# Mutating a minibinder against a Roadblock/LAMTOR2 domain

The target, a Roadblock/LAMTOR2 domain-containing protein from Methanopyri: MIEKILADLNRVEGVVGSLVVSSDGLIVAEAVPPDIDSEIVGAIATTVYGSGERVVDEMELGELEQMLLEATQGKVMIVDVGGEATLVLVVEPDANLGLIRLRAREAAEEIAKQL

The starting 88-residue minibinder: GMTLEEIARGVDAAERAFEDPLVQRILRITRHLLRLAQAIADSPDAGLPASRRKYQRYLDVGEMLLDYAAALGEIAAAREEARRRNGN

Predicted structure:
């Protein structure tokens, strides 16, 4: 189930939490610490991702596959899920992004099969 | 800040005013947040300070998203107007 996929993803070193949000802002599944309001994060992350899609389309770069927001105290990775949802990960500042990117894409592919 | 009803009216107006698909998606997300705020207002715990804070947070984000959607909509409309003038 999607919740198990998120739990497995959270076991990757550096991953703080994860959630799946439909393009309409509905939380499909979440595995985040209690101090994170998944409804707020999901709404904002989905909006940001949609704006990124507009940029990619304007520049004729094809389909947006992911976004990475790098901040001083952490990172947010937003990954396309089958064109109908997004997978949002919150990551520690010095985590292994290569590994996390790979695992997040694998998770997104599995989640898409279950939507 | 705007009330739930004011945000809802703004969402309805923007939905009618703008056809842009990104704008429409943001408005749907805003409606979702408004439904969550209404659920808090309808709950037996609505009067508790924690509930009131969460209600206000949903309205604050909803207003932000509405403002963003409207701004995007106005930009799209302005670009369409300019295109019509240049293309005849």
């Amino acid at each position: 189930m999607i919740e198990k996929i998120l739990a497995d993803l959270n076991r990757v070193e550096g991953v703080v939490g994860s959630l799946v949000v439909s393009s309409d802002g509905l939380i499909v599944a979440e595995a985040v610490p209690p101090d994170i309001d998944s409804e707020i994060v999901g709404a904002i992350a989905t909006t940001v991702y949609g704006s990124g899609e507009r940029v990619v389309d304007e520049m004729e770069l094809g389909e947006l596959e992911q976004m990475l927001l790098e901040a001083t105290q952490g990172k947010v990775m937003i990954v396309d899920v089958g064109g109908e949802a997004t997978l949002v990960l919150v990551v520690e500042p010095d985590a292994n992004l290569g590994l996390i990117r790979l695992r997040a894409r694998e998770a997104a592919e599995e989640i898409a099969k279950q939507l | 800040g705007m009330t739930l009803e004011e945000i809802a009216r703004g969402v309805d107006a923007a939905e009618r005013a703008f056809e842009d698909p990104l704008v429409q998606r943001i408005l749907r997300i805003t409606r979702h947040l408004l439904r969550l705020a209404q659920a808090i207002a309808d709950s037996p715990d609505a009067g508790l300070p924690a509930s009131r804070r969460k209600y206000q947070r949903y309205l604050d984000v909803g207003e932000m998203l509405l403002d963003y959607a409207a701004a995007l909509g106005e930009i799209a409309a302005a670009r369409e107007e300019a295109r019509r003038r240049n293309g005849n």

The site on the target had a helical face, with Ile40, Ala43, Ile44, Thr46, Thr47, Gly50 and Ser51 lying between the charges of Glu39 and Arg54. Beside it were Asp37 and a loop running from Ser23 to Leu26. The binder covered this surface mainly with its second and third helices.

All structures here were computed, and every verdict on binding came from a prediction about the interface, not a measurement. Each mutant was built on the best design so far, called the working design, and compared with it.

## Leu36 to Ala

The Leu36 to Ala substitution enhanced predicted affinity. Both side chains, on the binder's second helix, rested against the target's Glu39, although the binder's Leu33 lost its contact with the target's Ala43. The contacts did not explain the gain, but a small, helix-friendly alanine may have suited this charged edge better than a bulky leucine. Ala36 was carried forward.

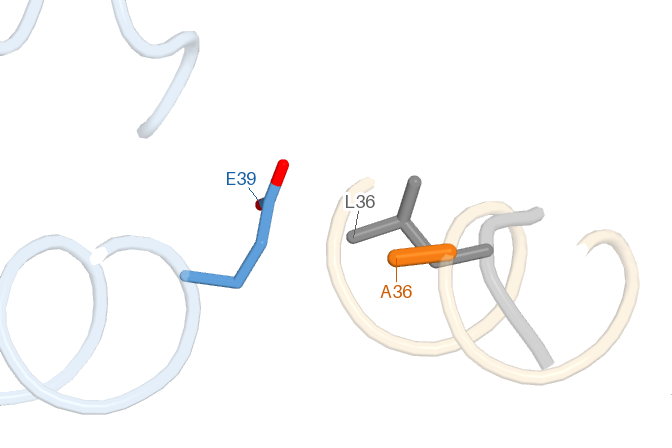
Leu36 to Ala beside the target's Glu39, with the old side chain gray, the new one orange and target residues blue, as in every close-up. Here and below, any dashes link polar atoms that lie close in one sampled model; the discussion ignores those that don't recur across predictions.

## Arg57 to Lys and Tyr68 to Lys

This variant showed reduced binding in the model and was dropped. On the third helix, Lys57 touched the target's Ile40 just as arginine had. Tyr68, however, had lain against the target's Thr47 and hydrogen-bonded to Ser51, and lysine did neither consistently. The binder's Met64 also lost the target's Ile44. The missing ring and hydroxyl were the likelier cause, though neither mutation was tested alone.

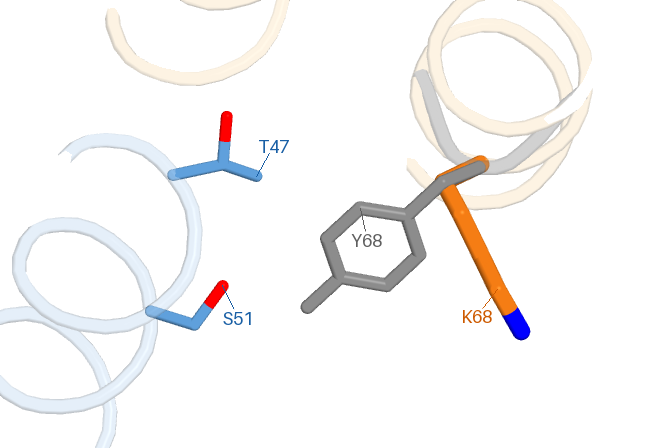
Tyr68 to Lys, with the target's Thr47 and Ser51.

## Arg28 to Tyr, Lys54 to Gln and Tyr58 to Met

Together these presumably made the binder far inferior to the working design, and the model could not place it reliably. Arg28 had formed a salt bridge with the target's Asp24, while Lys54 only grazed Asp37. Tyr58 had hydrogen-bonded to the target's Asp37 and also touched Glu39 and Ile40. Methionine cannot supply that hydroxyl, but the blame could not be divided among the three, and all were discarded.

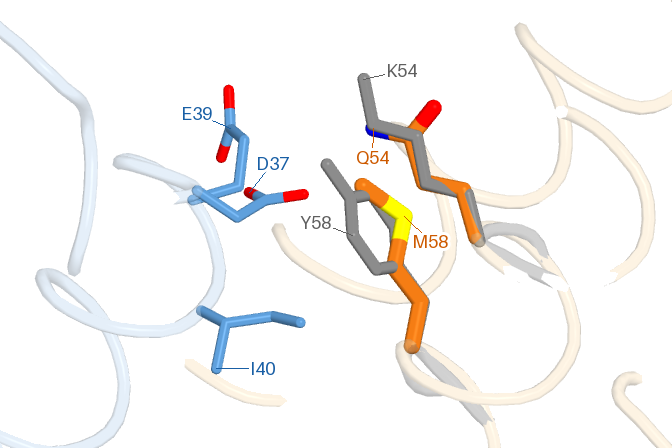
Tyr58 to Met and Lys54 to Gln, laid onto the earlier design's pose, with the target's Asp37, Glu39 and Ile40.

## Phe18 to Tyr and Arg25 to Gln

With this pair, binding rose, according to the model. Position 18, in a binder loop, made no lasting target contact with either ring. On the second helix, Arg25 had touched the target's Ser23 and formed a salt bridge with Glu53. Glutamine instead hydrogen-bonded to the backbone of Ser23. Its amide may have fitted the loop well enough to outweigh the lost charge pair, though Tyr18 could have helped indirectly. Both were kept.

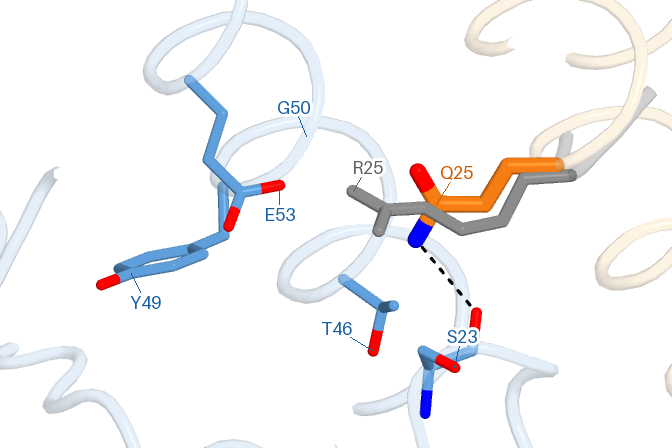
Arg25 to Gln, with the target's Ser23, Thr46, Tyr49, Gly50 and Glu53.

## Gln25 to His and Tyr58 to Pro

The predicted verdict was greatly reduced binding, with no trustworthy placement on the target. The mutations replaced both the amide that bonded to the target's Ser23 and the ring that met Asp37, Glu39 and Ile40. Proline also lacks the backbone NH that a helix needs, so it may have distorted the third helix. Neither mutation was retained.

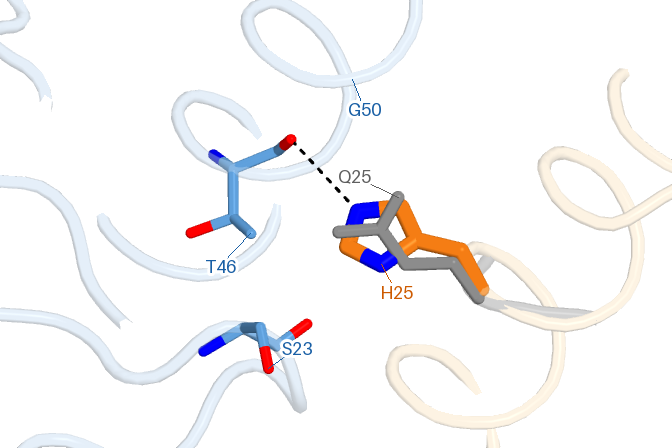
Gln25 to His, with the target's Ser23, Thr46 and Gly50.

## Gln25 to Thr and Lys54 to Tyr

Against the working design, this pair likely lost by a wide margin, again without a dependable binding pose. Threonine is shorter than glutamine and may not have reached the backbone of the target's Ser23. Tyrosine, meanwhile, removed a positive charge near the target's Asp37. Lys54 had made only glancing contact there, but it had now changed in two poor mutants and could not be excused. Both were dropped.

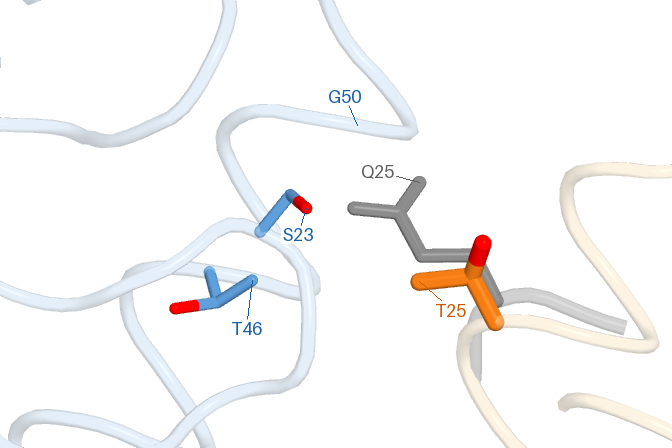
Gln25 to Thr, with the target's Ser23, Thr46 and Gly50.

## Arg28 to Leu, Met64 to Gln and Arg79 to Glu

These substitutions were roughly neutral for predicted affinity and were not adopted. Leu28 still touched the target's Asp24 but could not form arginine's salt bridge. On the third helix, Gln64 gave up methionine's contact with the target's Ile44, and Glu79 lost arginine's salt bridge to Glu58. That all three could go at once suggested they contributed little, unless gains and losses cancelled.

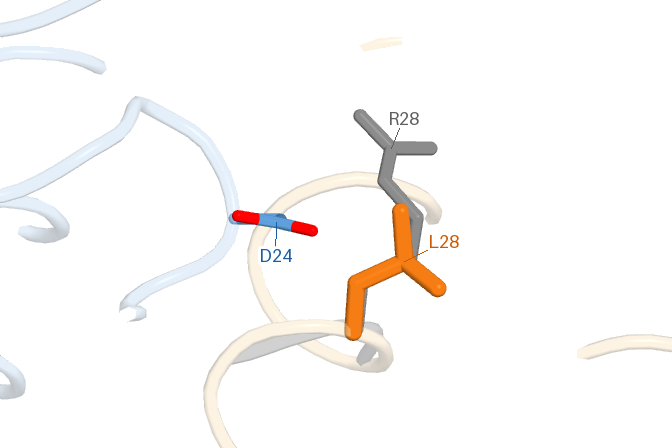
Arg28 to Leu, with the target's Asp24.

## Leu22 to Ala, Gln25 to Ser and Ile29 to Phe

This variant showed much weaker predicted binding and no convincing pose, so it was set aside. On the second helix, Leu22 had covered the target's Gly50 and Arg54, Gln25 had bonded to Ser23, and Ile29 had nestled among the target's Asp24, Gly25, Ala43 and Thr46. Shortening the first two may have left gaps, while phenylalanine may have crowded the junction of the target's loop and helix.

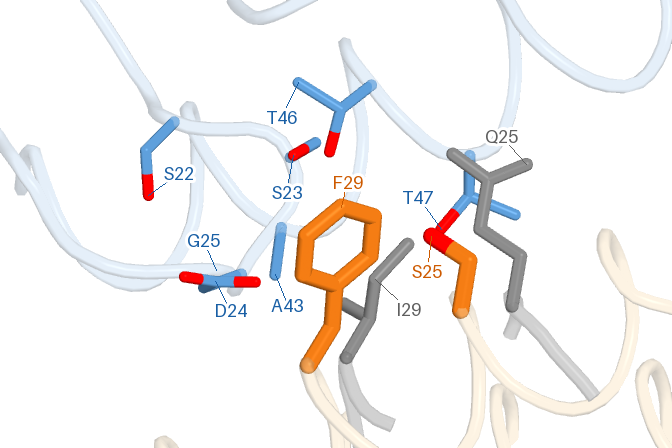
Ile29 to Phe and Gln25 to Ser, with target residues including Ser23, Asp24, Gly25, Ala43 and Thr46.

## Ile29 to Val, Gly62 to Ala and Ala76 to Glu

This trio presumably made the binder superior to the working design, and all three were carried forward. Val29 kept isoleucine's four target partners with one carbon fewer. Position 62 stayed clear of the target, though alanine may have steadied the third helix relative to glycine. Farther along that helix, Glu76 formed a salt bridge with the target's Arg54, where alanine had made no stable contact. The binder's Met64 lost the target's Ile44. The new charge pair was a plausible contributor, but was never isolated.

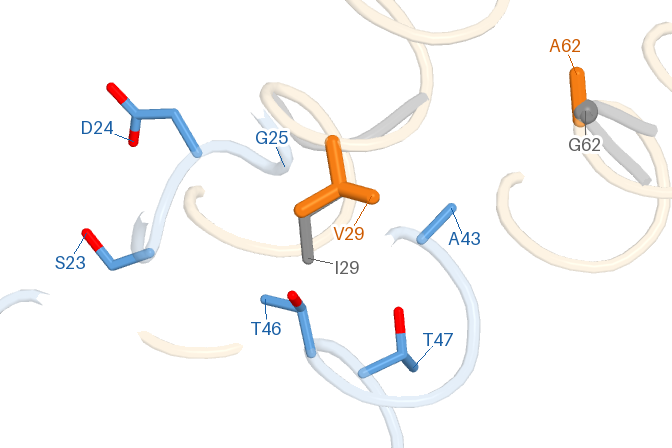
Ile29 to Val and Gly62 to Ala, with target residues including Asp24, Gly25, Ala43 and Thr46.

## His32 to Tyr and Arg79 to Tyr

With these two tyrosines, modelled binding dropped, and neither was kept. His32, on the second helix, had hydrogen-bonded to the target's Glu39 and Gly25 backbone while touching Leu26. Tyr32 only leaned against the target's Asp24. Tyr79 lost the salt bridge to the target's Glu58, although the binder's Met64 regained Ile44. Since that bridge had gone before without a net cost, the larger ring at 32 seemed the stronger suspect.

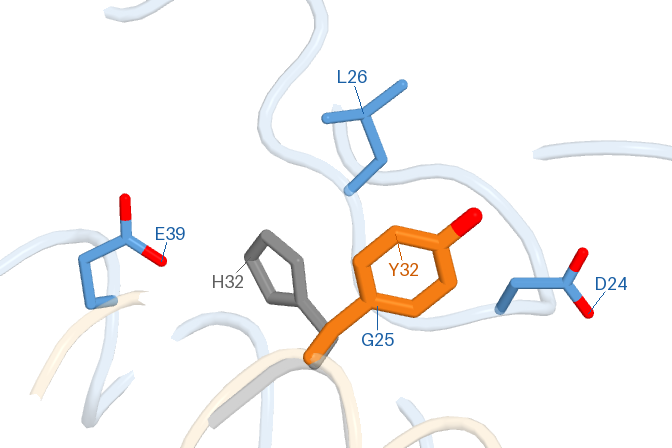
His32 to Tyr, with the target's Asp24, Gly25, Leu26 and Glu39.

## Leu22 to Tyr and His32 to Tyr

The computed verdict was sharply reduced binding, and the pair was discarded. Tyr22 kept leucine's contacts with the target's Gly50 and Arg54 and added hydrogen bonds to the backbone of Thr47 and Ser51. Tyr32 touched the target's Gly25, Leu26 and Glu39 without histidine's hydrogen bonds. The binder's Val29 lost the target's Gly25, and its Arg79 came close to the like-charged Arg54. Two larger rings may have unsettled the fit, despite the new bonds.

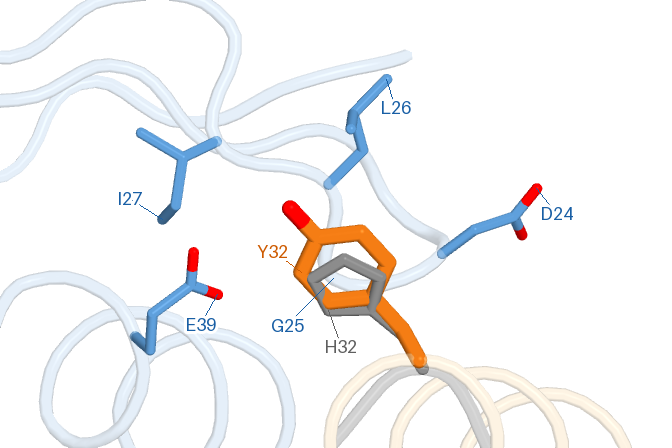
His32 to Tyr, with the target's Asp24, Gly25, Leu26, Ile27 and Glu39.

## Leu33 to Arg

Against the working design, Leu33 to Arg likely lost heavily, and leucine stayed. Leucine had rested against the target's Glu39, whereas arginine formed a salt bridge with it and touched Ala43. Its neighbors on the second helix rearranged: Val29 traded the target's Thr46 for Thr47, and His32 left the target's Gly25 for Asp24, losing a backbone hydrogen bond. Accommodating a long, charged side chain apparently cost more than the salt bridge returned.

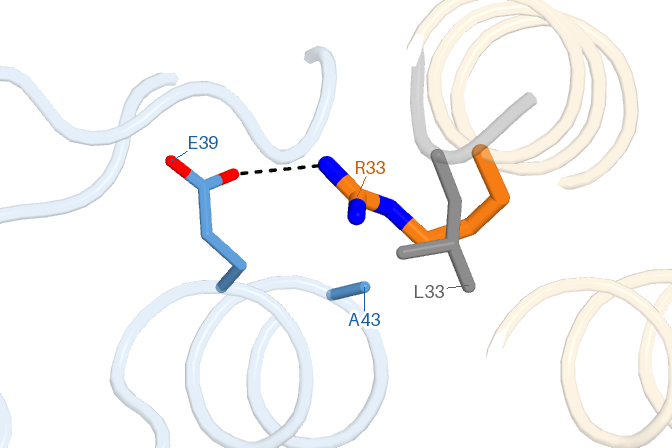
Leu33 to Arg, with the target's Glu39 and Ala43.

## Asp20 to Glu

The Asp20 to Glu substitution reduced predicted affinity and was not kept. From the loop before the second helix, either acid formed a salt bridge with the target's Arg54. With glutamate, the binder's Leu22 also touched the target's Ser51, and the binder's Arg79 approached Arg54. The extra methylene may have shifted this charged cluster enough to bring two positive groups together.

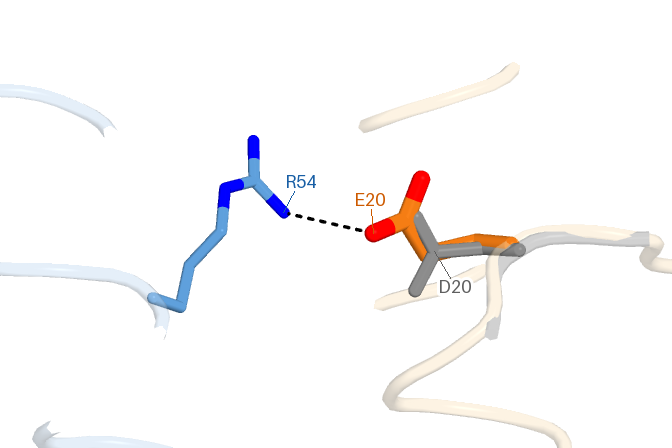
Asp20 to Glu, with the target's Arg54.

## Ala13 to Glu and Val29 to Ser

This variant showed far weaker binding in the model and was dropped. Position 13, on the first helix, stayed out of the interface. Ser29 replaced valine's nonpolar contacts with hydrogen bonds to the target's Thr46 and the backbone of Asp24 and Gly25. The binder's Gln25 switched from the target's Ser23 to Thr46, and His32 lost both Leu26 and its backbone bond. Position 29 probably needed hydrophobic bulk, although Glu13 might also have disturbed the fold.

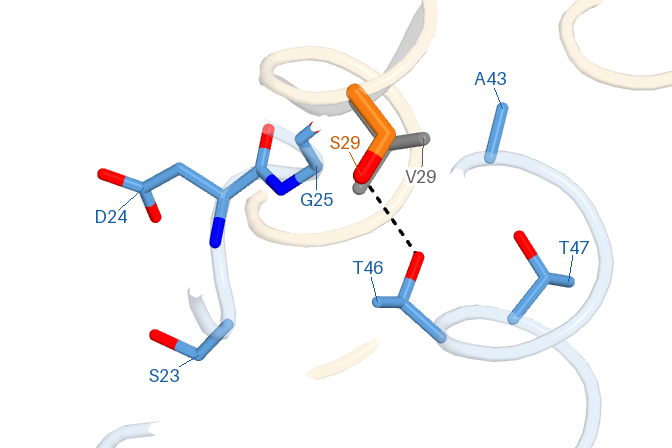
Val29 to Ser, with target residues including Asp24, Gly25, Ala43 and Thr46.

## Val29 to Ile and Thr30 to Val

This pair presumably left the binder on par with the working design, which stayed unchanged. Ile29 touched the target's Asp24, Ala43 and Thr46 but not Gly25, and position 30 made no persistent contact either way. The binder's Met64 and Leu65 picked up the target's Ile44 and Ala43, respectively. Either branched side chain seemed acceptable at 29, hinting that the earlier gain owed more to Ala62 or Glu76.

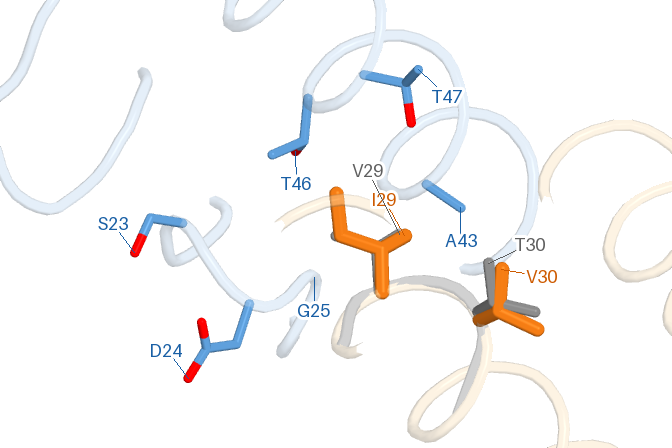
Val29 to Ile and Thr30 to Val, with target residues including Asp24, Gly25, Ala43 and Thr46.

## His32 to Ser

With serine at 32, binding held about steady, according to the model, and histidine was retained. Serine gave up the contacts with the target's Gly25, Leu26 and Glu39 and hydrogen-bonded to the backbone of Asp24 instead. Histidine and serine thus both bonded to the target loop's backbone, which tyrosine had not done in either mutant. That bond, or simply modest size, may have been what mattered.

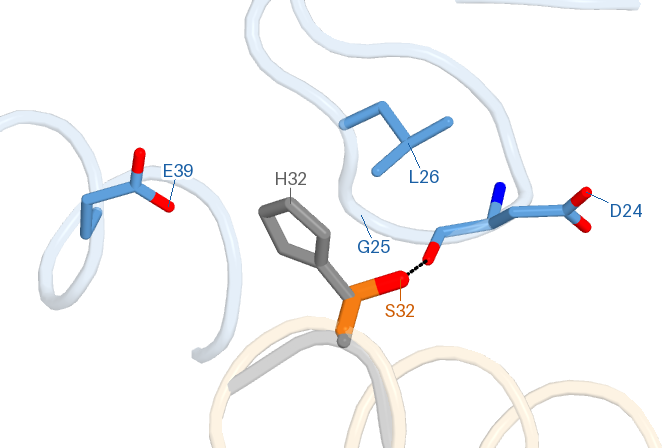
His32 to Ser, with the target's Asp24, Gly25, Leu26 and Glu39.

## Leu72 to Ile

The predicted verdict on Leu72 to Ile was essentially unchanged binding, so leucine remained. Both isomers only brushed the target's Arg54 from the third helix, and moving a branch point at this fringe probably had little to disturb.

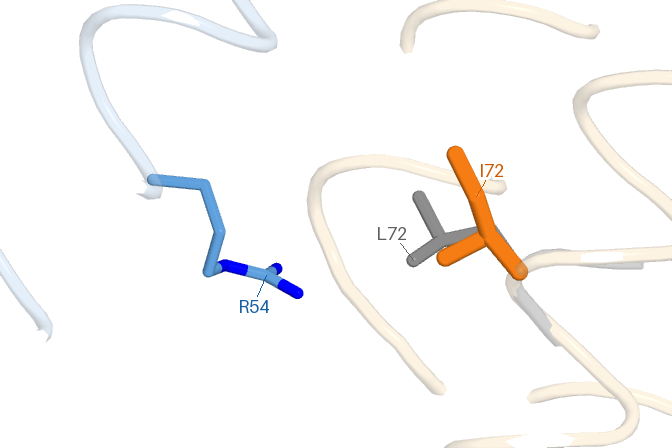
Leu72 to Ile, with the target's Arg54.

## The final design and what the target favored

The best design overall: GMTLEEIARGVDAAERAYEDPLVQQILRVTRHLLRAAQAIADSPDAGLPASRRKYQRYLDVAEMLLDYAAALGEIEAAREEARRRNGN

It carried Phe18 to Tyr, Arg25 to Gln, Ile29 to Val, Leu36 to Ala, Gly62 to Ala and Ala76 to Glu. It was predicted to bind far better than the starting design, through a confidently modelled interface.

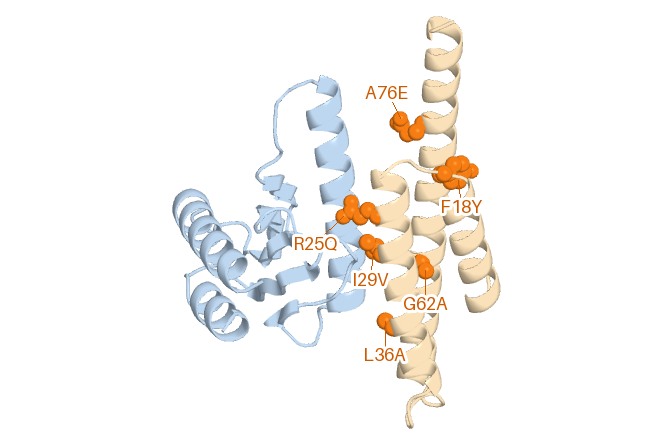
The whole final complex, with the target pale blue, the binder pale orange and side chains that differ from the start as orange spheres.

On the binder's second helix, the predictions favored compact hydrophobic side chains: leucine at 22 over the target's Gly50, valine or isoleucine at 29 between its loop and helix, and leucine at 33 and alanine at 36 beside Glu39. They also favored polar partners for the target loop's backbone, with glutamine at 25 and histidine or serine at 32.

On the third helix, the preferred designs kept Tyr58 by the target's Asp37 and Tyr68 by Ser51, each offering a ring and a hydrogen bond, though neither was mutated alone. The untested Ile26, Val61 and Leu65 covered the target's Ile44 and Thr47. The target's Arg54 was best met by acids, with aspartate rather than glutamate at 20, and glutamate at 76. The salt bridges from the binder's Arg28 and Arg79 appeared more dispensable.

The predictions argued against arginine at 33 and, with less certainty because the mutations came in groups, against aromatic rings at 22, 29 or 32, serine at 29, and replacing Gln25 or either third-helix tyrosine. New hydrogen bonds and salt bridges did not guarantee better predicted binding, particularly when neighboring side chains lost their own contacts.